Side-chain replacements in a minibinder against terminase

The target is terminase, with this sequence: MVPNANARHFLLKAKQRDLIAAAGGIERAASVCSYGKSTVGRWANSDSPELMPLDAIFALEEETGRFDLSEAIASARGRRFAETEVAASDNVSVMASHAEAVVQMGELMTAGALAFADGKLTPAEASQIDKALAGVERSLAEYRKVVASVRGQGGLSLVGGGVA

The starting minibinder has this sequence: MPAHNFELDIETGFDKDGNLEMVVTFYRMTKNMILGVKILLKILNKILKKFLKSLGNDDVDLDMKVSKDGKSLTVKFTFKKVKN

Backbone model:
Amino acid sequence: MVPNANARHFLLKAKQRDLIAAAGGIERAASVCSYGKSTVGRWANSDSPELMPLDAIFALEEETGRFDLSEAIASARGRRFAETEVAASDNVSVMASHAEAVVQMGELMTAGALAFADGKLTPAEASQIDKALAGVERSLAEYRKVVASVRGQGGLSLVGGGVA
Amino acid sequence: MPAHNFELDIETGFDKDGNLEMVVTFYRMTKNMILGVKILLKILNKILKKFLKSLGNDDVDLDMKVSKDGKSLTVKFTFKKVKN
């Protein structure tokens, strides 16, 4: 099976991998969510198209306190958790917000490719492009909020940068 | 809706100068699909430049390359910090 190159799917796979790692790795995550190691291994493997089931998401997010995967799902449907803009850790939140912006830009470019594929732009395709543009703008607004939060804390930057 | 079987690959990383890069490669494109991406990239470039200016005069370089066979499109974003 050829993996789907959809930017949203790629983000969900990345968030699954991060959640499994946060749970303590494949073996511990399997124990927490009551699935087999090979199944959880496929969820963490970027070459596998498989997404974890909802009960596994609930179990792993409850265990870790990390809700990045559920937030990615909600964002894909035009919804957000109330706490998304506060974000968990500073550096992880900046990287996650940047990754979301990258996905939304990919989706905009994909919408453009599909809309112009037959040489016509229909009203429905124009609406899809408009929704994708709104997604880009929302993701950039979120990224801006996270960056502003980091600057207000004196920049929890990498080693050598220190807190200014 | 016509069935289109193109593929998308997204890579992120840093260049030799430490600037964040995003490279998006589209495979199995038609001429019309490439045109659609180019049109939206002009809009996206304006949005990104406005956004980065609001963050402190950061900038973005956008580079686009169509393969020799006309069926692949590579788009590279390089996010630069403006030195103060």
């Amino acid at each position: 099976m050829v993996p789907n190159a959809n930017a949203r799917h790629f983000l969900l796979k990345a968030k699954q991998r991060d959640l499994i790692a946060a749970a303590g790795g494949i073996e511990r995550a399997a124990s927490v969510c009551s699935y087999g190691k090979s199944t959880v291994g496929r969820w963490a493997n970027s070459d596998s198209p498989e997404l974890m089931p909802l009960d596994a998401i609930f179990a792993l997010e409850e265990e870790t306190g990390r809700f990045d995967l559920s937030e990615a799902i909600a964002s894909a449907r035009g919804r957000r958790f109330a706490e998304t803009e506060v974000a968990a850790s500073d550096n992880v939140s900046v990287m996650a917000s940047h990754a979301e912006a990258v996905v939304q830009m990919g989706e905009l470019m994909t919408a453009g490719a599909l809309a112009f594929a037959d040489g016509k732009l229909t009203p429905a395709e124009a609406s899809q492009i408009d929704k994708a543009l709104a997604g880009v703008e929302r993701s950039l607004a979120e990224y801006r909020k996270v960056v502003a939060s980091v600057r207000g804390q004196g920049g929890l930057s990498l080693v050598g940068g220190g807190v200014a | 809706m016509p069935a289109h079987n193109f593929e998308l690959d997204i890579e992120t990383g840093f260049d030799k100068d430490g600037n964040l890069e995003m490279v998006v490669t589209f495979y199995r494109m038609t001429k019309n699909m490439i045109l659609g991406v180019k049109i939206l990239l002009k809009i996206l470039n304006k949005i990104l430049k406005k956004f980065l200016k609001s963050l402190g005069n950061d900038d973005v370089d956008l580079d686009m390359k169509v393969s020799k066979d006309g069926k692949s499109l590579t788009v590279k974003f390089t996010f630069k910090k403006v030195k103060n």

All structures and effects on binding described here are inferred by computation rather than observed in an experiment.

Q: How does p.Leu55Gln, in the binder's helix, compare with the starting design?

A: The mutant underperforms in silico, so the start remains the running best. Leu55 rests against target Arg144, and its backbone forms a hydrogen bond with target Arg151. With glutamine, the binder cannot be placed reliably. Since glutamine offers the same backbone, the likely cause is the loss of leucine's nonpolar surface, which suits the hydrocarbon stem of an arginine.

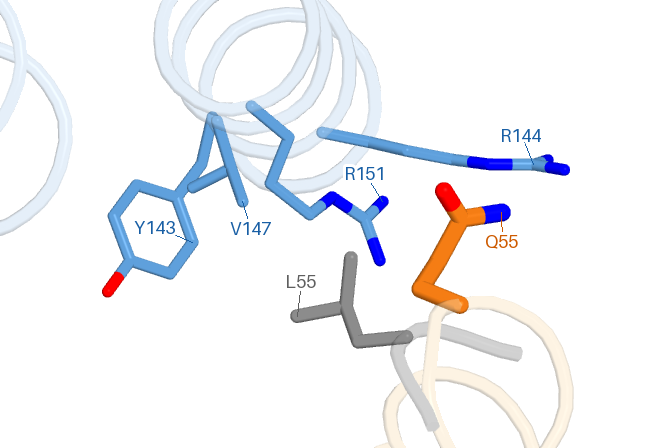
Binder p.Leu55Gln is laid onto the earlier pose, with the old side chain gray, the new one orange, and target Tyr143, Arg144, Val147 and Arg151 blue. The close-ups each come from a single predicted structure, whose polar contacts are dashed; the discussion ignores those that don't recur across predictions.

Q: What does p.Leu40Tyr do, earlier in the same helix?

A: It underperforms in silico by a wide margin and is dropped. Leu40 fits against target Leu108, Gly112 and Ile129, whereas the mutant has no dependable predicted position on the target. A site that accommodates leucine probably lacks room for a long, rigid ring with a polar hydroxyl at its tip.

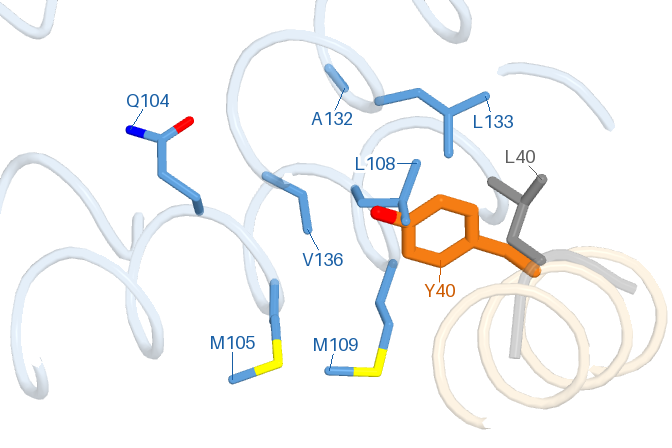
Binder p.Leu40Tyr is overlaid on the earlier pose, among target residues including Met105, Leu108, Met109 and Leu133.

Q: How does p.Phe79Val, in the binder's fourth strand, fare?

A: It roughly ties with the running best in silico and is not kept. Neither phenylalanine nor the smaller valine touches the target consistently. Elsewhere, binder Leu55 gains contact with target Val147, without apparent benefit.

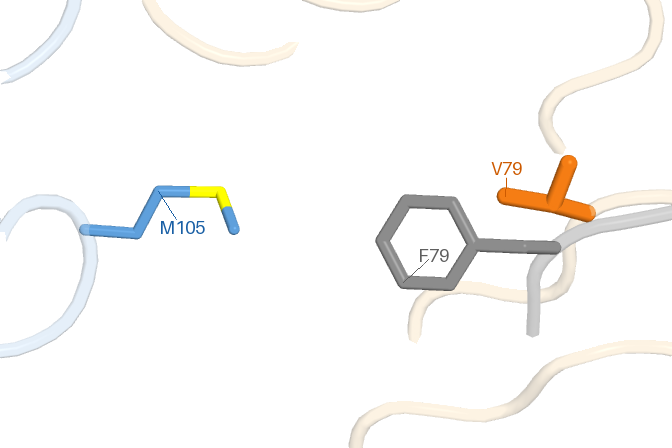
Binder p.Phe79Val is shown with target Met105.

Q: What follows from p.Met33Gln, near the beginning of the binder's helix?

A: Performance in silico is about the same, and Met33 stays. Both side chains lie against target Ala113 and Ala117. Glutamine is polar but resembles methionine in length and flexibility, which may be enough to cover these small alanines.

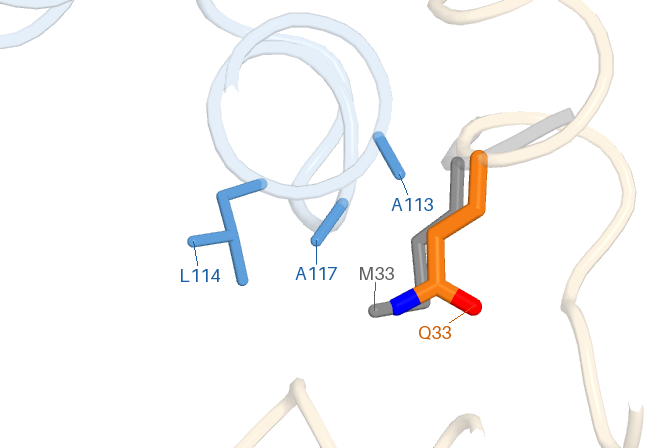
Binder p.Met33Gln appears beside target Ala113, Leu114 and Ala117.

Q: What is the effect of p.Phe6Tyr, in the binder's opening loop?

A: The mutant is about level with the running best in silico, so Phe6 is retained. Phenylalanine meets target Ala113 and Leu114, while tyrosine keeps only Leu114, and binder Leu55 picks up target Val147. Either aromatic ring seems an adequate partner for the target's leucine.

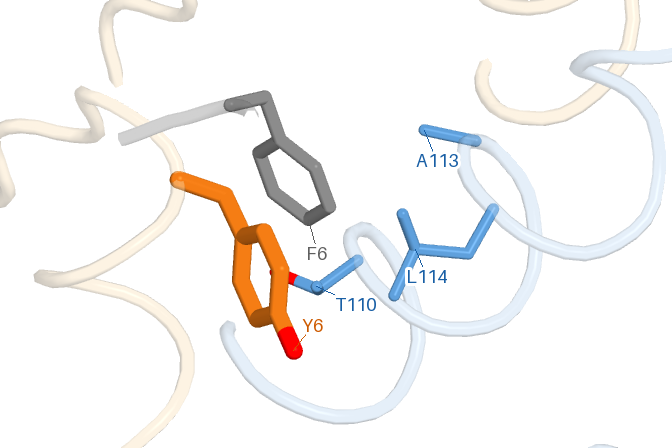
Binder p.Phe6Tyr is drawn with target Thr110, Ala113 and Leu114.

Q: How does the binder respond to p.Gly36His, in its helix?

A: It underperforms in silico, and glycine stays. Gly36 only grazes target Gly112, Ala113 and Phe116, and with histidine no trustworthy arrangement of the complex emerges. Sparse contact need not mean spare room: glycine may let the binder and target helices approach more closely than a ring would allow.

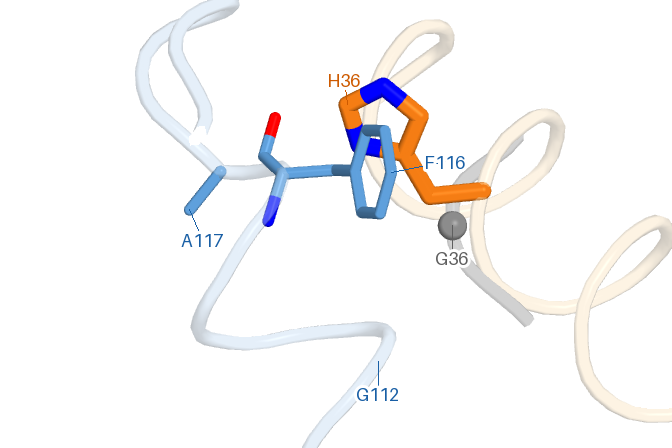
Binder p.Gly36His is superimposed on the earlier pose, with target Gly112, Phe116 and Ala117.

Q: What happens with p.His4Asn, in the binder's opening loop?

A: Little changes in silico, and the replacement is set aside. His4 leans on target Leu114 and Ala117, whereas the smaller asparagine merely brushes Leu114. That this loss is tolerated suggests the histidine's contacts contribute little.

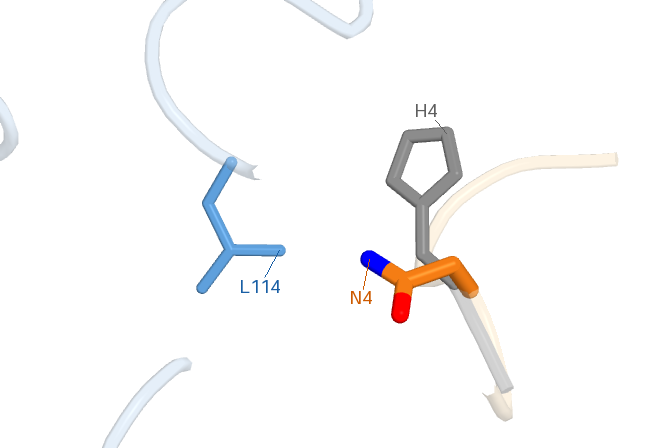
Binder p.His4Asn is shown near target Leu114, with the old binder laid onto the new pose.

Q: Where does p.Ile47Arg, in the binder's helix, stand against the running best?

A: This mutant underperforms in silico and is discarded. Ile47 makes glancing contact with target Leu133, Val136, Glu137 and Leu140. The mutant's placement is too uncertain for its contacts to be read. Although arginine could in principle pair with the glutamate, the patch is mostly hydrophobic and probably accommodates a long, charged side chain poorly.

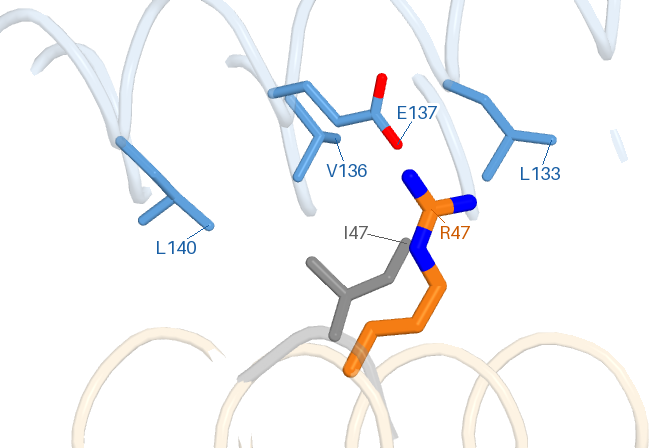
Binder p.Ile47Arg is laid onto the earlier pose, beside target Leu133, Val136, Glu137 and Leu140.

Q: What comes of p.Glu7Phe, in the binder's first strand?

A: The result in silico is essentially unchanged, so Glu7 remains. Neither residue holds a lasting contact with the target, although binder Leu55 gains one with target Tyr143. A hydrophobic ring presumably has little to offer where it finds no surface to cover.

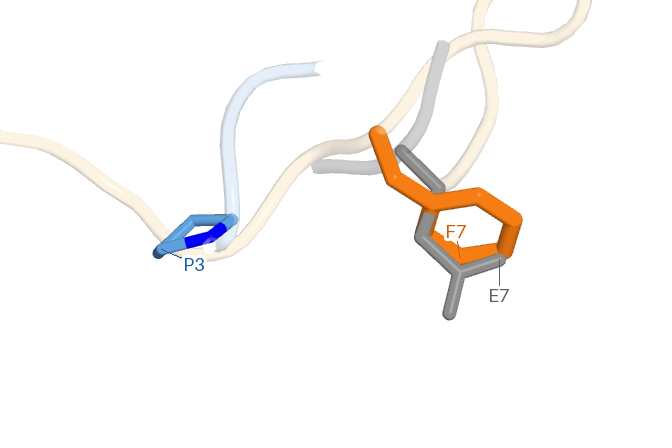
Binder p.Glu7Phe is shown with target Pro3, the old binder being overlaid on the new pose.

Q: How does p.Ile47Leu, in the binder's helix, perform?

A: It about matches the running best in silico and is not carried forward. Where isoleucine skims the patch around target Leu140, leucine settles against that residue, and binder Phe14 also reaches target Met95. Taken with the arginine mutant, this suggests that hydrophobic character matters more here than exact branching.

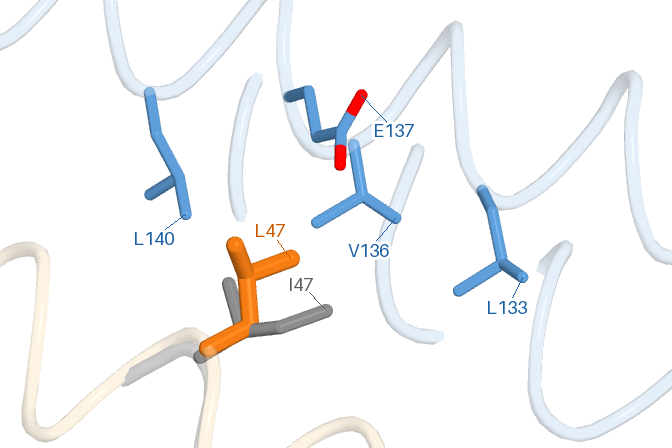
Binder p.Ile47Leu appears with target Leu133, Val136, Glu137 and Leu140.

Q: What does p.Leu55Lys do, at the far end of the binder's helix?

A: It underperforms in silico, leaving the start as the running best. Leucine's packing with target Arg144 and backbone bond to target Arg151 give way to a complex that cannot be modelled with confidence. These arginines may repel lysine, but neutral glutamine also fares worse, so the loss of a compact hydrophobic side chain is the simpler shared explanation.

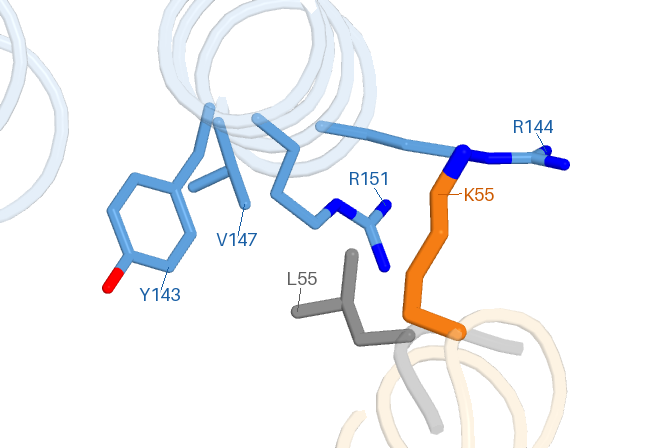
Binder p.Leu55Lys is placed on the earlier pose, with target Tyr143, Arg144, Val147 and Arg151.

Q: What is the effect of p.Val24Phe, in the binder's second strand?

A: The mutant outperforms the start in silico and becomes the running best. Valine reaches only target Met109, while phenylalanine also covers Val102, Met105 and Gly106. In addition, binder Met22 gains target His98, and binder Phe77 gains target Met105. Because glycine has no side chain, Gly106 likely leaves a hollow among hydrophobic neighbours, which the ring can fill and valine cannot.

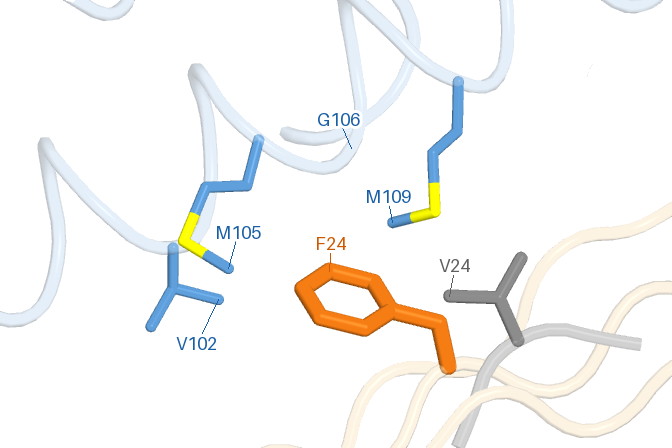
Binder p.Val24Phe is drawn with target Val102, Met105, Gly106 and Met109.

Q: With Phe24 in place, how does p.Phe79Val, in the binder's fourth strand, fare?

A: It outperforms the running best in silico and is carried forward with Phe24. Position 79 still has no stable contact with the target, before or after. Binder Leu44 gains target Met109, while binder Ile10 loses target Val102 and binder Leu48 loses target Leu140. These changes do not clearly explain the result. As the same replacement is neutral alongside Val24, one possibility is that valine makes room inside the binder for the larger Phe24.

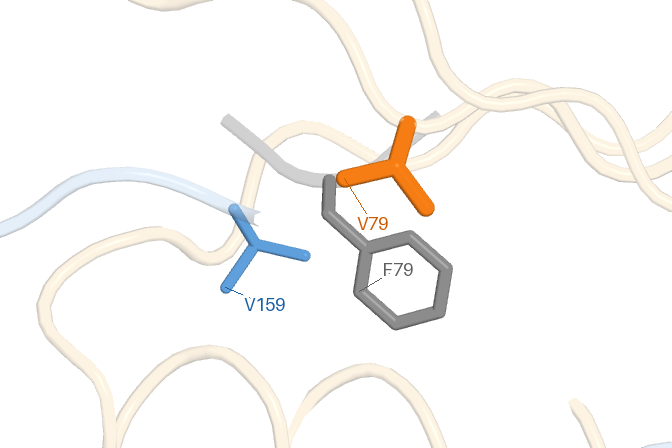
Binder p.Phe79Val is shown with target Val159.

Q: What happens when p.Asn5Tyr is added in the binder's opening loop?

A: The mutant runs about even in silico, and Asn5 stays. Neither side chain engages the target steadily. Binder His4 loses contact with target Leu114, and binder Asn32 loses a hydrogen bond to the backbone of target Ala117, suggesting that this edge of the interface tolerates some loosening.

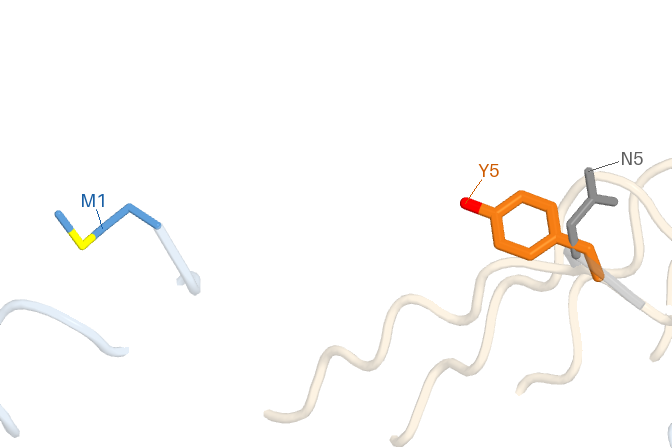
Binder p.Asn5Tyr appears with target Met1.

Q: How does p.Leu52Tyr, in the binder's helix, compare with the running best?

A: It outperforms it in silico, so Tyr52 joins Phe24 and Val79. Leucine has only a faint contact with target Val159, whereas tyrosine lies against target Tyr143. Packing between aromatic side chains is a plausible source of the gain. However, the binder also shifts on the target, and its Phe77 loses target Met105, so the new contact may not be the whole explanation.

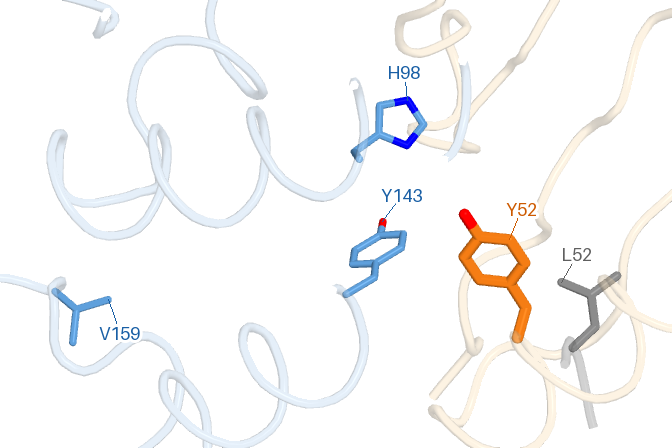
Binder p.Leu52Tyr is drawn with target His98, Tyr143 and Val159.

Q: What follows from p.Leu40Met, in the same helix?

A: Performance in silico is comparable, and Leu40 is retained. In the running best, leucine touches target Leu108 and Gly112. Methionine keeps these and adds Met109 and Ile129, yet the wider reach brings no clear advantage. Given the earlier tyrosine mutant, this site seems to accept medium-sized nonpolar chains much more readily than a bulky ring.

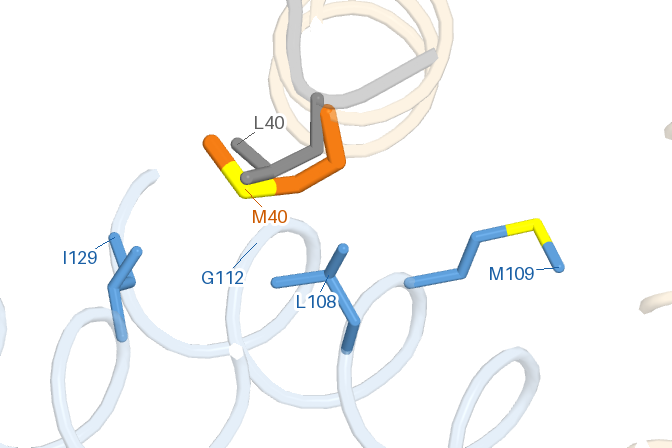
Binder p.Leu40Met is shown among target Leu108, Met109, Gly112 and Ile129.

The best design overall combines p.Val24Phe, p.Leu52Tyr and p.Phe79Val. It far outperforms the start in silico, and its interface is predicted with confidence.

Its sequence is: MPAHNFELDIETGFDKDGNLEMVFTFYRMTKNMILGVKILLKILNKILKKFYKSLGNDDVDLDMKVSKDGKSLTVKFTVKKVKN

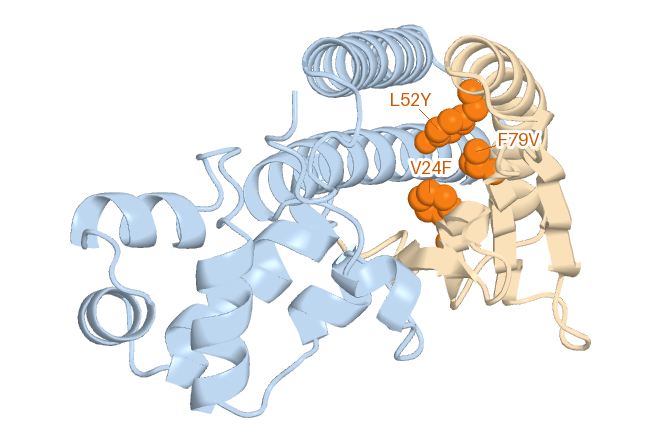
The whole final complex has the target in pale blue and the binder in pale orange, with the side chains of binder Phe24, Tyr52 and Val79 as orange spheres.

Against this target, the predictions favor a broad hydrophobic face covering the helix that runs through target His98 to Ala117. At its centre, target Met105 and Met109 meet binder Met22, Phe24, Phe26 and Val75 from the strands, and Val37, Leu41, Leu44 and Leu48 from the helix. Size appears to matter most opposite the target's glycines. An aromatic ring is favored at binder position 24, over target Gly106, whereas near target Gly112 the preference is for glycine at binder position 36 and leucine or methionine at 40.

Further along the binder's helix, the favored design sets Phe51 against target Leu140, Tyr143 and Arg144, and Tyr52 against Tyr143. Binder Ser54 forms a hydrogen bond with target Arg144, as does the backbone of binder Leu55 with target Arg151. Within the binder, the predictions also favor isoleucine or leucine at 47, leucine at 55 and, once Phe24 is present, valine at 79. They weigh against histidine at 36, tyrosine at 40, arginine at 47, and glutamine or lysine at 55, and are largely indifferent to the replacements tried at 4 through 7 and at 33.